Target, the HTH tetR-type domain-containing protein from Moraxellaceae: MTIKKRHVLETALFLFHQEGFSNVGVDRIIAESKIAKMTFYKNFPSKIQLIEACLREESLQIQAAIHEKLARCQTHEPLEKLKAIYNWHHALIHSEGFNGDLFHKAASTFLQQDSEVFAIIDQHKTWQFKLIKAQLLQLQIRQPDTLASLLVNLLDGMLCNAKHDLISSGGVDHDLWQLFEHCLIQQKISLSA

Starting design, a 63-residue minibinder: MFTEKEQKEQLRQVAEILLPYFDEPTAKKIREKFEKANLQEKKILIAQLASKFIQKIKKKKKQ

The two are predicted to dock like this:
Amino acid sequence: MTIKKRHVLETALFLFHQEGFSNVGVDRIIAESKIAKMTFYKNFPSKIQLIEACLREESLQIQAAIHEKLARCQTHEPLEKLKAIYNWHHALIHSEGFNGDLFHKAASTFLQQDSEVFAIIDQHKTWQFKLIKAQLLQLQIRQPDTLASLLVNLLDGMLCNAKHDLISSGGVDHDLWQLFEHCLIQQKISLSA
Amino acid sequence: MFTEKEQKEQLRQVAEILLPYFDEPTAKKIREKFEKANLQEKKILIAQLASKFIQKIKKKKKQ
């Protein structure tokens, strides 16, 4: 990727995170990135292709950040890795300037499930599911797919509910790790006889 | 790669893990509401169930 293409991509990512996809036009991205209009269209023939590139980049950045956090774990225990995945998302929603998950914004903006946008979203969710399931398979539990789905959906709900409605009305921050851990303990196959 | 149908089924299975921690009349009402809900509403219902579950756990620890 060229330096100019990356600069446009990063400018667009920032603006889309701040204001969503509908409120940010191509002309504004060109102005903020300070590139020629012709150069923009050579790199991104349309707004939708720019959005697709932004979602792919966001997915890669999230994957890199989570893998870096996993590499810093003190043990190699699956539970520690699962908690690290949870803690990364928990820190994200409490970070200054967090204004909603980019994939959730895309899903709300684009209603056609057969689009490339939805394919990118599905690939990201599948990566997340597989990462979590890989840890659960090491824990000898009854329903690893169901627990992986539980954690993915708790994280997704946490990111979605970081909007105004549930955070302000939730009362309990919903220490969703405690819920997940409780379900995990109930799912363990007892081998300690 | 999960279709909307597959995601709804995954959420249904998650709900069934959580529902045994509620009494039968409450669980029946939640299950009925969950069946009628669209995908986004199902996600919200799971978050609400999770919140109620955590409240029950915290009350138990204080006793």
């Amino acid at each position: 990727m060229t330096i100019k293409k990356r600069h446009v991509l990063e400018t667009a990512l920032f603006l889309f995170h701040q204001e969503g996809f509908s409120n940010v036009g191509v002309d504004r991205i060109i102005a903020e990135s300070k590139i020629a209009k012709m150069t923009f269209y050579k790199n991104f023939p349309s707004k939708i292709q720019l959005i697709e590139a932004c979602l792919r980049e966001e997915s890669l950045q999230i994957q890199a950040a989570i893998h870096e956090k996993l590499a810093r774990c003190q043990t190699h225990e699956p539970l520690e890795k699962l908690k690290a995945i949870y803690n990364w998302h928990h820190a994200l929603i409490h970070s200054e300037g967090f204004n909603g998950d980019l994939f959730h914004k895309a899903a709300s903006t684009f209603l056609q499930q057969d689009s490339e946008v939805f394919a990118i979203i599905d690939q990201h969710k599948t990566w997340q599911f597989k990462l979590i399931k890989a840890q659960l398979l090491q824990l000898q539990i009854r329903q690893p797919d169901t627990l992986a789905s539980l954690l993915v959906n708790l994280l997704d709900g946490m990111l979605c509910n970081a909007k105004h409605d549930l955070i302000s009305s939730g009362g309990v921050d919903h220490d969703l790790w405690q819920l997940f851990e409780h379900c995990l303990i109930q799912q363990k196959i007892s081998l300690s006889a | 790669m999960f279709t909307e149908k597959e995601q709804k089924e995954q959420l249904r299975q998650v709900a069934e893990i959580l529902l045994p921690y509620f009494d039968e009349p409450t669980a029946k009402k939640i299950r009925e509401k969950f069946e009628k809900a669209n995908l986004q509403e199902k996600k919200i219902l799971i978050a609400q169930l999770a919140s109620k579950f955590i409240q029950k756990i915290k009350k138990k620890k204080k006793q």

The site is a mostly helical face of the target, combining nonpolar residues such as F129, L150, L176 and L179 with polar ones such as T146, N153 and H182. The starting binder meets it with its N-terminal loop and helices 1 and 3. All structures and binding effects here come from computational prediction, not from experiments. Mutations are always in the binder.

In trial 1, Y21F+A50K is predicted to diminish binding. No reliable bound arrangement emerges. Binder Y21, in helix 1, lies against target H182 and hydrogen-bonds to it, which phenylalanine's side chain cannot do. Binder A50, in helix 3, grazes target L154, L176 and L179, an unwelcoming spot for a long, charged lysine. Either mutation could be responsible.

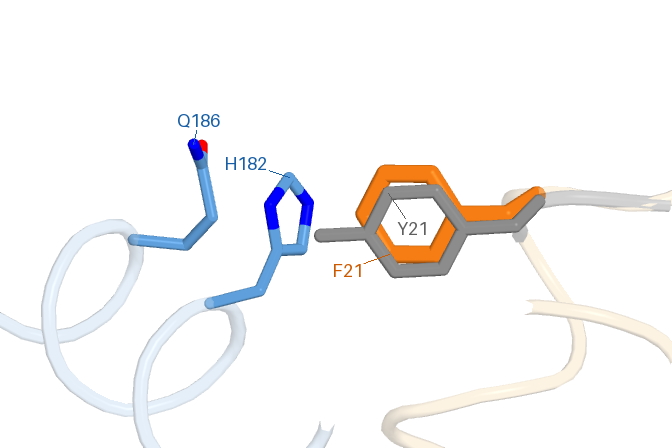
Y21F overlaid on the earlier pose near target H182 and Q186, with the old side chain gray, the new one orange and target residues blue. Only one of the repeated predictions is pictured each time, with dashes for its possible hydrogen bonds; only those that persist from model to model count as bonds in the text.

Trial 2, L18N+I54L, also comes out behind in the prediction, with the binder's placement uncertain. Originally, L18 in helix 1 rests on target L179, and I54 in helix 3 on target V172, L176 and L179. Asparagine brings a polar amide to this greasy surface, while leucine changes only the branching. The former seems the likelier problem, but neither is tested alone.

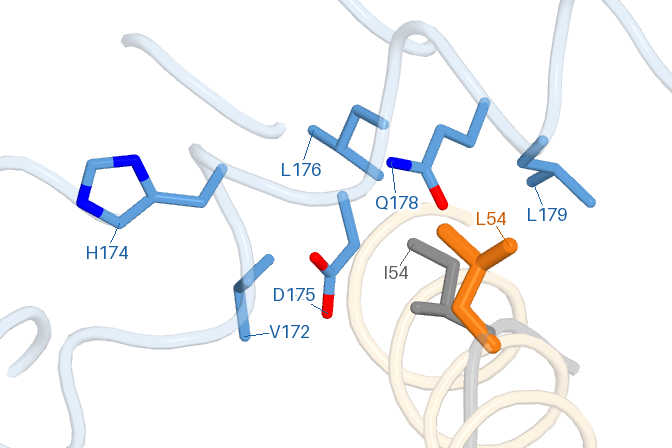
I54L beside target V172, L176 and L179.

A50W, in trial 3, is predicted to be damaging, and again the model cannot place the binder convincingly. Tryptophan is hydrophobic enough for the target leucines that alanine brushes, so its bulk is the probable obstacle. Lack of room would fit the lysine result too.

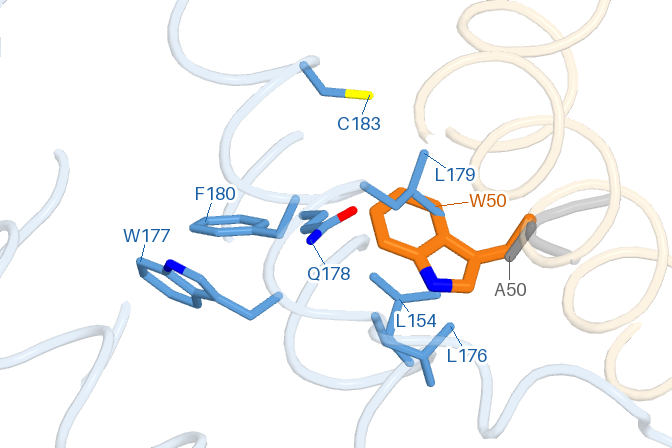
A50W overlaid on the earlier pose near target L154, L176 and L179.

Trial 4 makes A47Y+A50G, which is predicted to boost binding greatly. In helix 3, A47 only skims target N161. Tyrosine spreads across target L154, G157, M158, N161, D165 and L176 and hydrogen-bonds to D165, its ring and hydroxyl suiting this mixed surface. G50 stays lightly against target L176 and L179, and the binder shifts. Glycine may let the helix settle closer, though the two contributions are not separated. This becomes the running best.

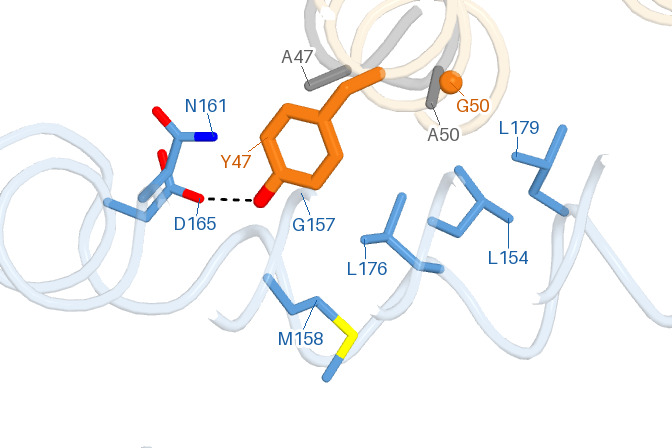
A47Y+A50G among target L154, G157, M158, N161, D165, L176 and L179.

With I17F, trial 5 yields a much poorer predicted binder. I17, in helix 1, sits on target T146 and C183. Phenylalanine keeps C183 but trades T146 for Q187. Elsewhere, binder Q10 gains a hydrogen bond to target S149 and binder Y47 loses packing against target D165. The rigid ring probably fits here less well than isoleucine.

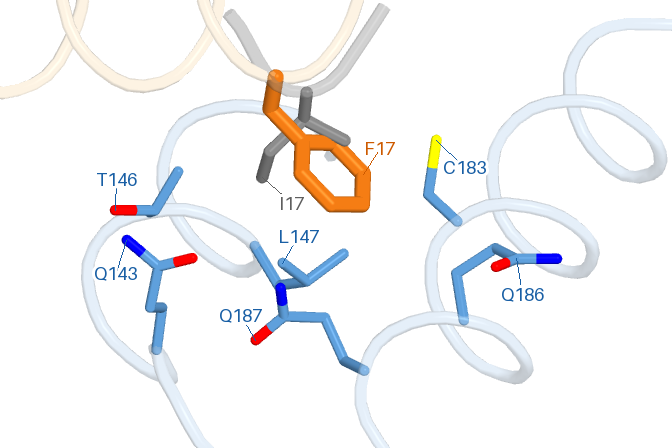
I17F near target T146, C183 and Q187.

Trial 6, I17L+L18V+I46V, is predicted to be harmful. L17 keeps target T146 and C183 and adds Q187. V18 packs against target L179, where leucine had been lightly touching L150, L179 and C183. In helix 3, V46 firms up a faint contact with target N153. These contacts do not explain the loss.

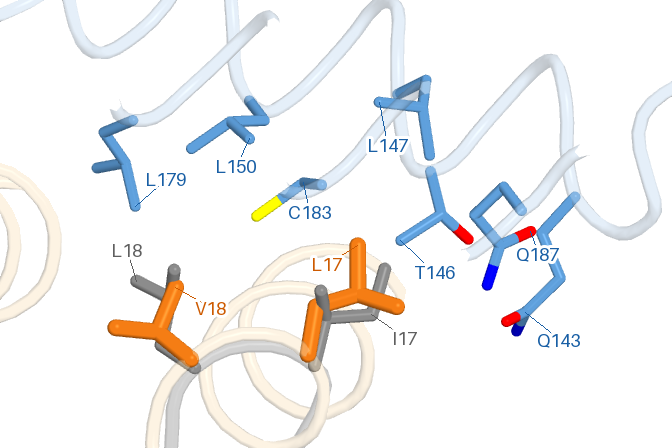
I17L+L18V near target T146, L150, L179, C183 and Q187.

In trial 7, Q7K comes out ahead in the prediction. Q7, early in helix 1, has no lasting partner, whereas lysine forms a salt bridge with target D122. Binder M1 also picks up target Q123, while binder Y47 and I54 lose packing with target D165 and Q178, respectively. The new charge pair plausibly outweighs those losses, and K7 joins the running best.

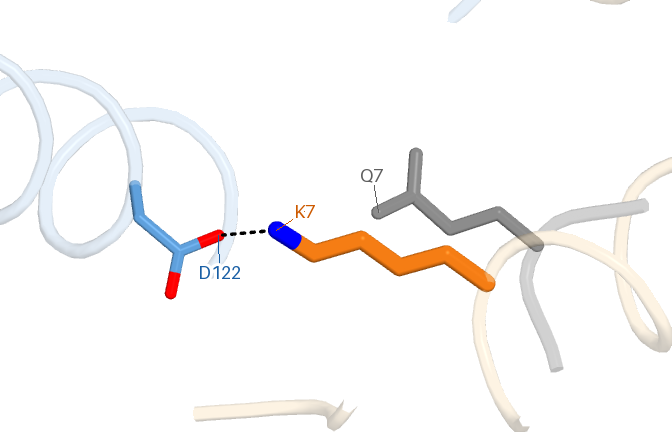
Q7K with target D122.

I46V+F53W, trial 8, is predicted to be tolerated, with no clear gain. Valine grazes target N153 just as isoleucine does. At position 53 in helix 3, tryptophan covers target L179 and H182 as phenylalanine does, so the larger ring finds nothing new. Neither mutation is kept.

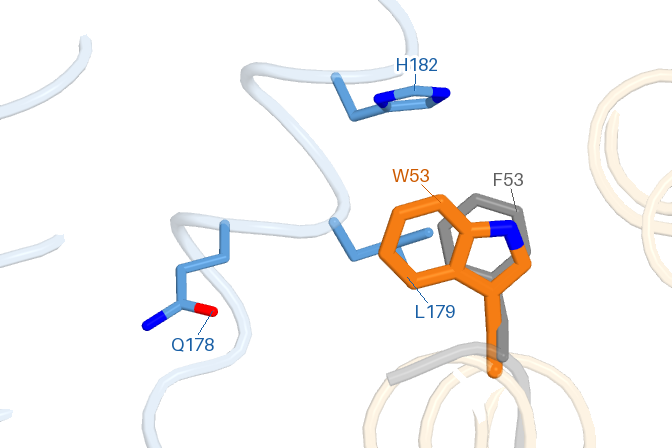
F53W near target L179 and H182.

Trial 9 is Q13N, which leaves predicted binding about the same. The shorter amide in helix 1 still leans on target T146 but loses glutamine's hydrogen bond to it, suggesting that this bond adds little. The running best retains Q13.

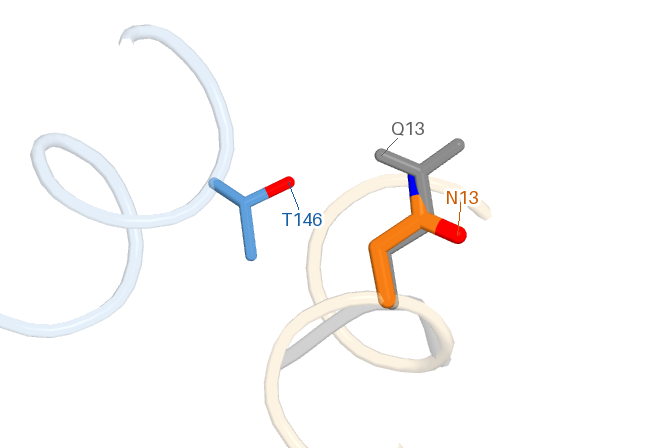
Q13N beside target T146.

K56E, in trial 10, is predicted to be harmless but no help. Neither side chain at this helix 3 position holds a contact with the target, which likely explains why reversing the charge matters so little. It is not carried forward.

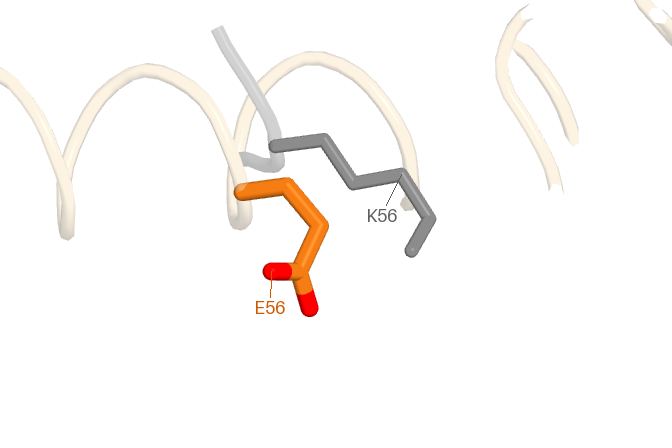
K56E, with no target residue near enough to draw.

For trial 11, Q10M+Y47I, predicted binding is sharply diminished. Methionine in helix 1 turns light contacts with target F129 and S149 into packing, and binder M1 and K43 gain backbone hydrogen bonds with target D122 and N153, respectively. Isoleucine, however, keeps only target G157, giving up tyrosine's contacts with M158, N161 and L176. Losing the broad ring is the likely cause, although Q10M is not tested separately.

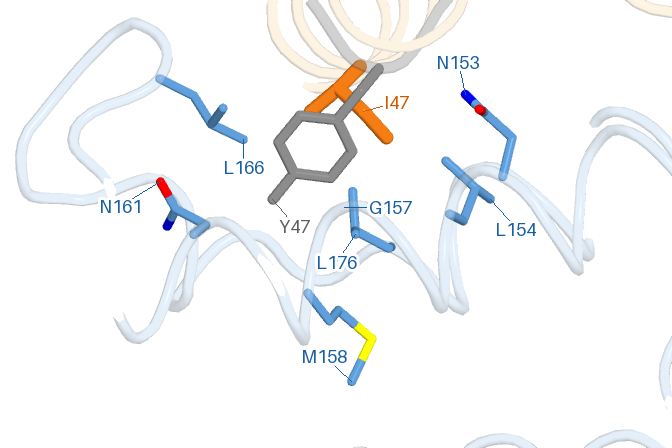
Y47I near target G157, M158, N161 and L176.

Trial 12, L18Y+K43L, falls far behind in the prediction and gives no trustworthy pose. Tyrosine may crowd target L150, L179 and C183, which L18 touches lightly. Leucine removes a charge from helix 3 where K43 now only brushes target N153. The blame cannot be assigned to either.

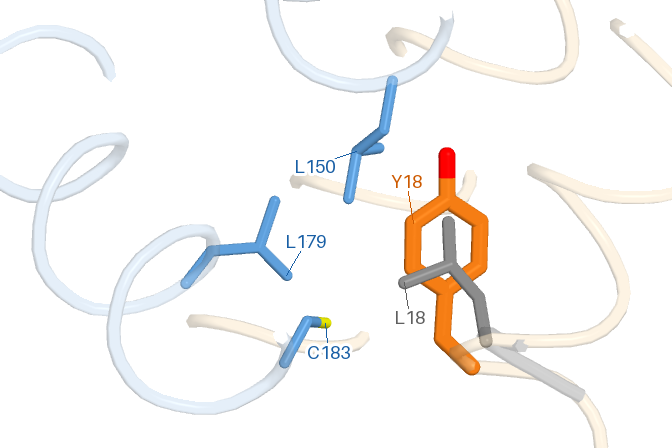
L18Y overlaid on the earlier pose near target L150, L179 and C183.

Q13V+Y21L+F53I makes trial 13 a poorer predicted binder. V13 packs on target Q143 and T146 without glutamine's hydrogen bond. L21 still meets target H182 but cannot hydrogen-bond to it, and I53 keeps target L179 while losing H182. The binder shifts, and its K7 salt bridge to target D122 breaks. Since Q13N drops the T146 bond harmlessly, the weaker hold on H182 and the broken bridge are better suspects.

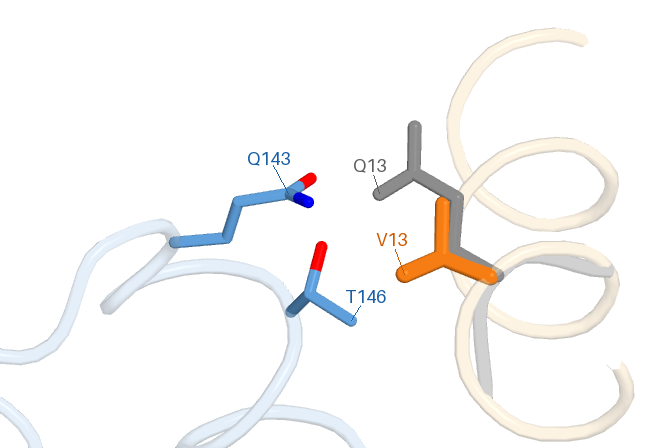
Q13V near target Q143 and T146, with the old binder overlaid on the new pose.

Trial 14, K43Q+I57L+K61R, has no clear effect on predicted binding. All three lie in helix 3. Q43 skims target N153 as lysine does, L57 loses a faint touch on target H182, and R61 gains one on target Q178. Binder I46 now packs on target N153. These changes appear marginal, and none is kept.

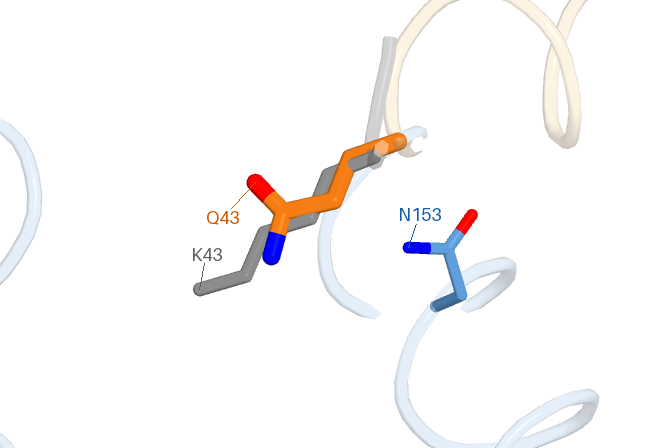
K43Q beside target N153.

In trial 15, Q13N+F53A+K58R is predicted to be advantageous. N13 again packs on target T146 without a hydrogen bond. In helix 3, R58 preserves lysine's salt bridge to target D175 and adds packing against it. A53 gives up target H182 and only grazes L179, but binder Y21 gains target L179 and C183, perhaps using the vacated space. Binder L18 now packs on target L150, while binder I54 loses target L176. Q13N was neutral alone, so the gain probably involves F53A, K58R or both. All three are kept.

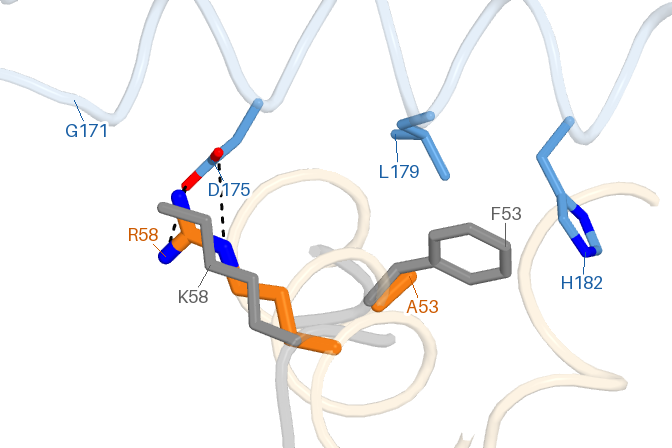
K58R+F53A near target D175, L179 and H182.

The overall best design is Q7K+Q13N+A47Y+A50G+F53A+K58R, with a confidently modelled interface and far better predicted binding than the start: MFTEKEKKEQLRNVAEILLPYFDEPTAKKIREKFEKANLQEKKILIYQLGSKAIQKIRKKKKQ

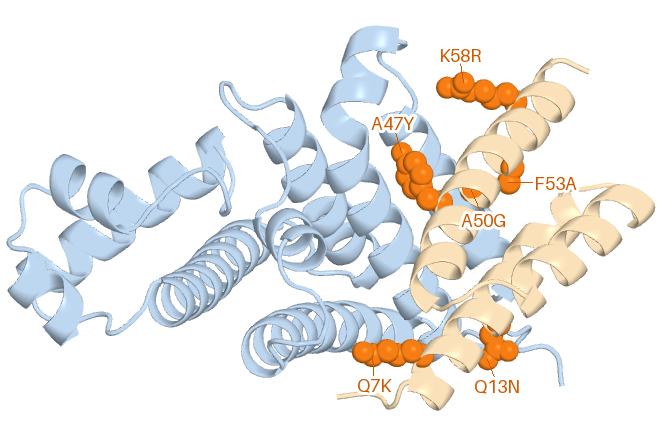
The final complex, with the target pale blue, the binder pale orange and the mutated side chains as orange spheres.

For this target, the predictions favor a tyrosine at binder position 47, covering target G157, M158, N161 and L176 and hydrogen-bonding to D165, together with a very small residue at 50. Binder V14, I17, L18 and I54 supply aliphatic packing across target T146, L150, L179 and C183, and binder Y21 adds a ring and a hydrogen bond at target H182. Positive side chains at binder 7 and 58 pair with target D122 and D175.

The predictions argue against bulk at binder 50 and phenylalanine at 17. Every replacement of binder L18, Y21, Y47 or I54 also fares worse, though always alongside other mutations. Binder positions 13, 43, 46 and 56 look more forgiving, and 53 need not be aromatic while Y21 is present.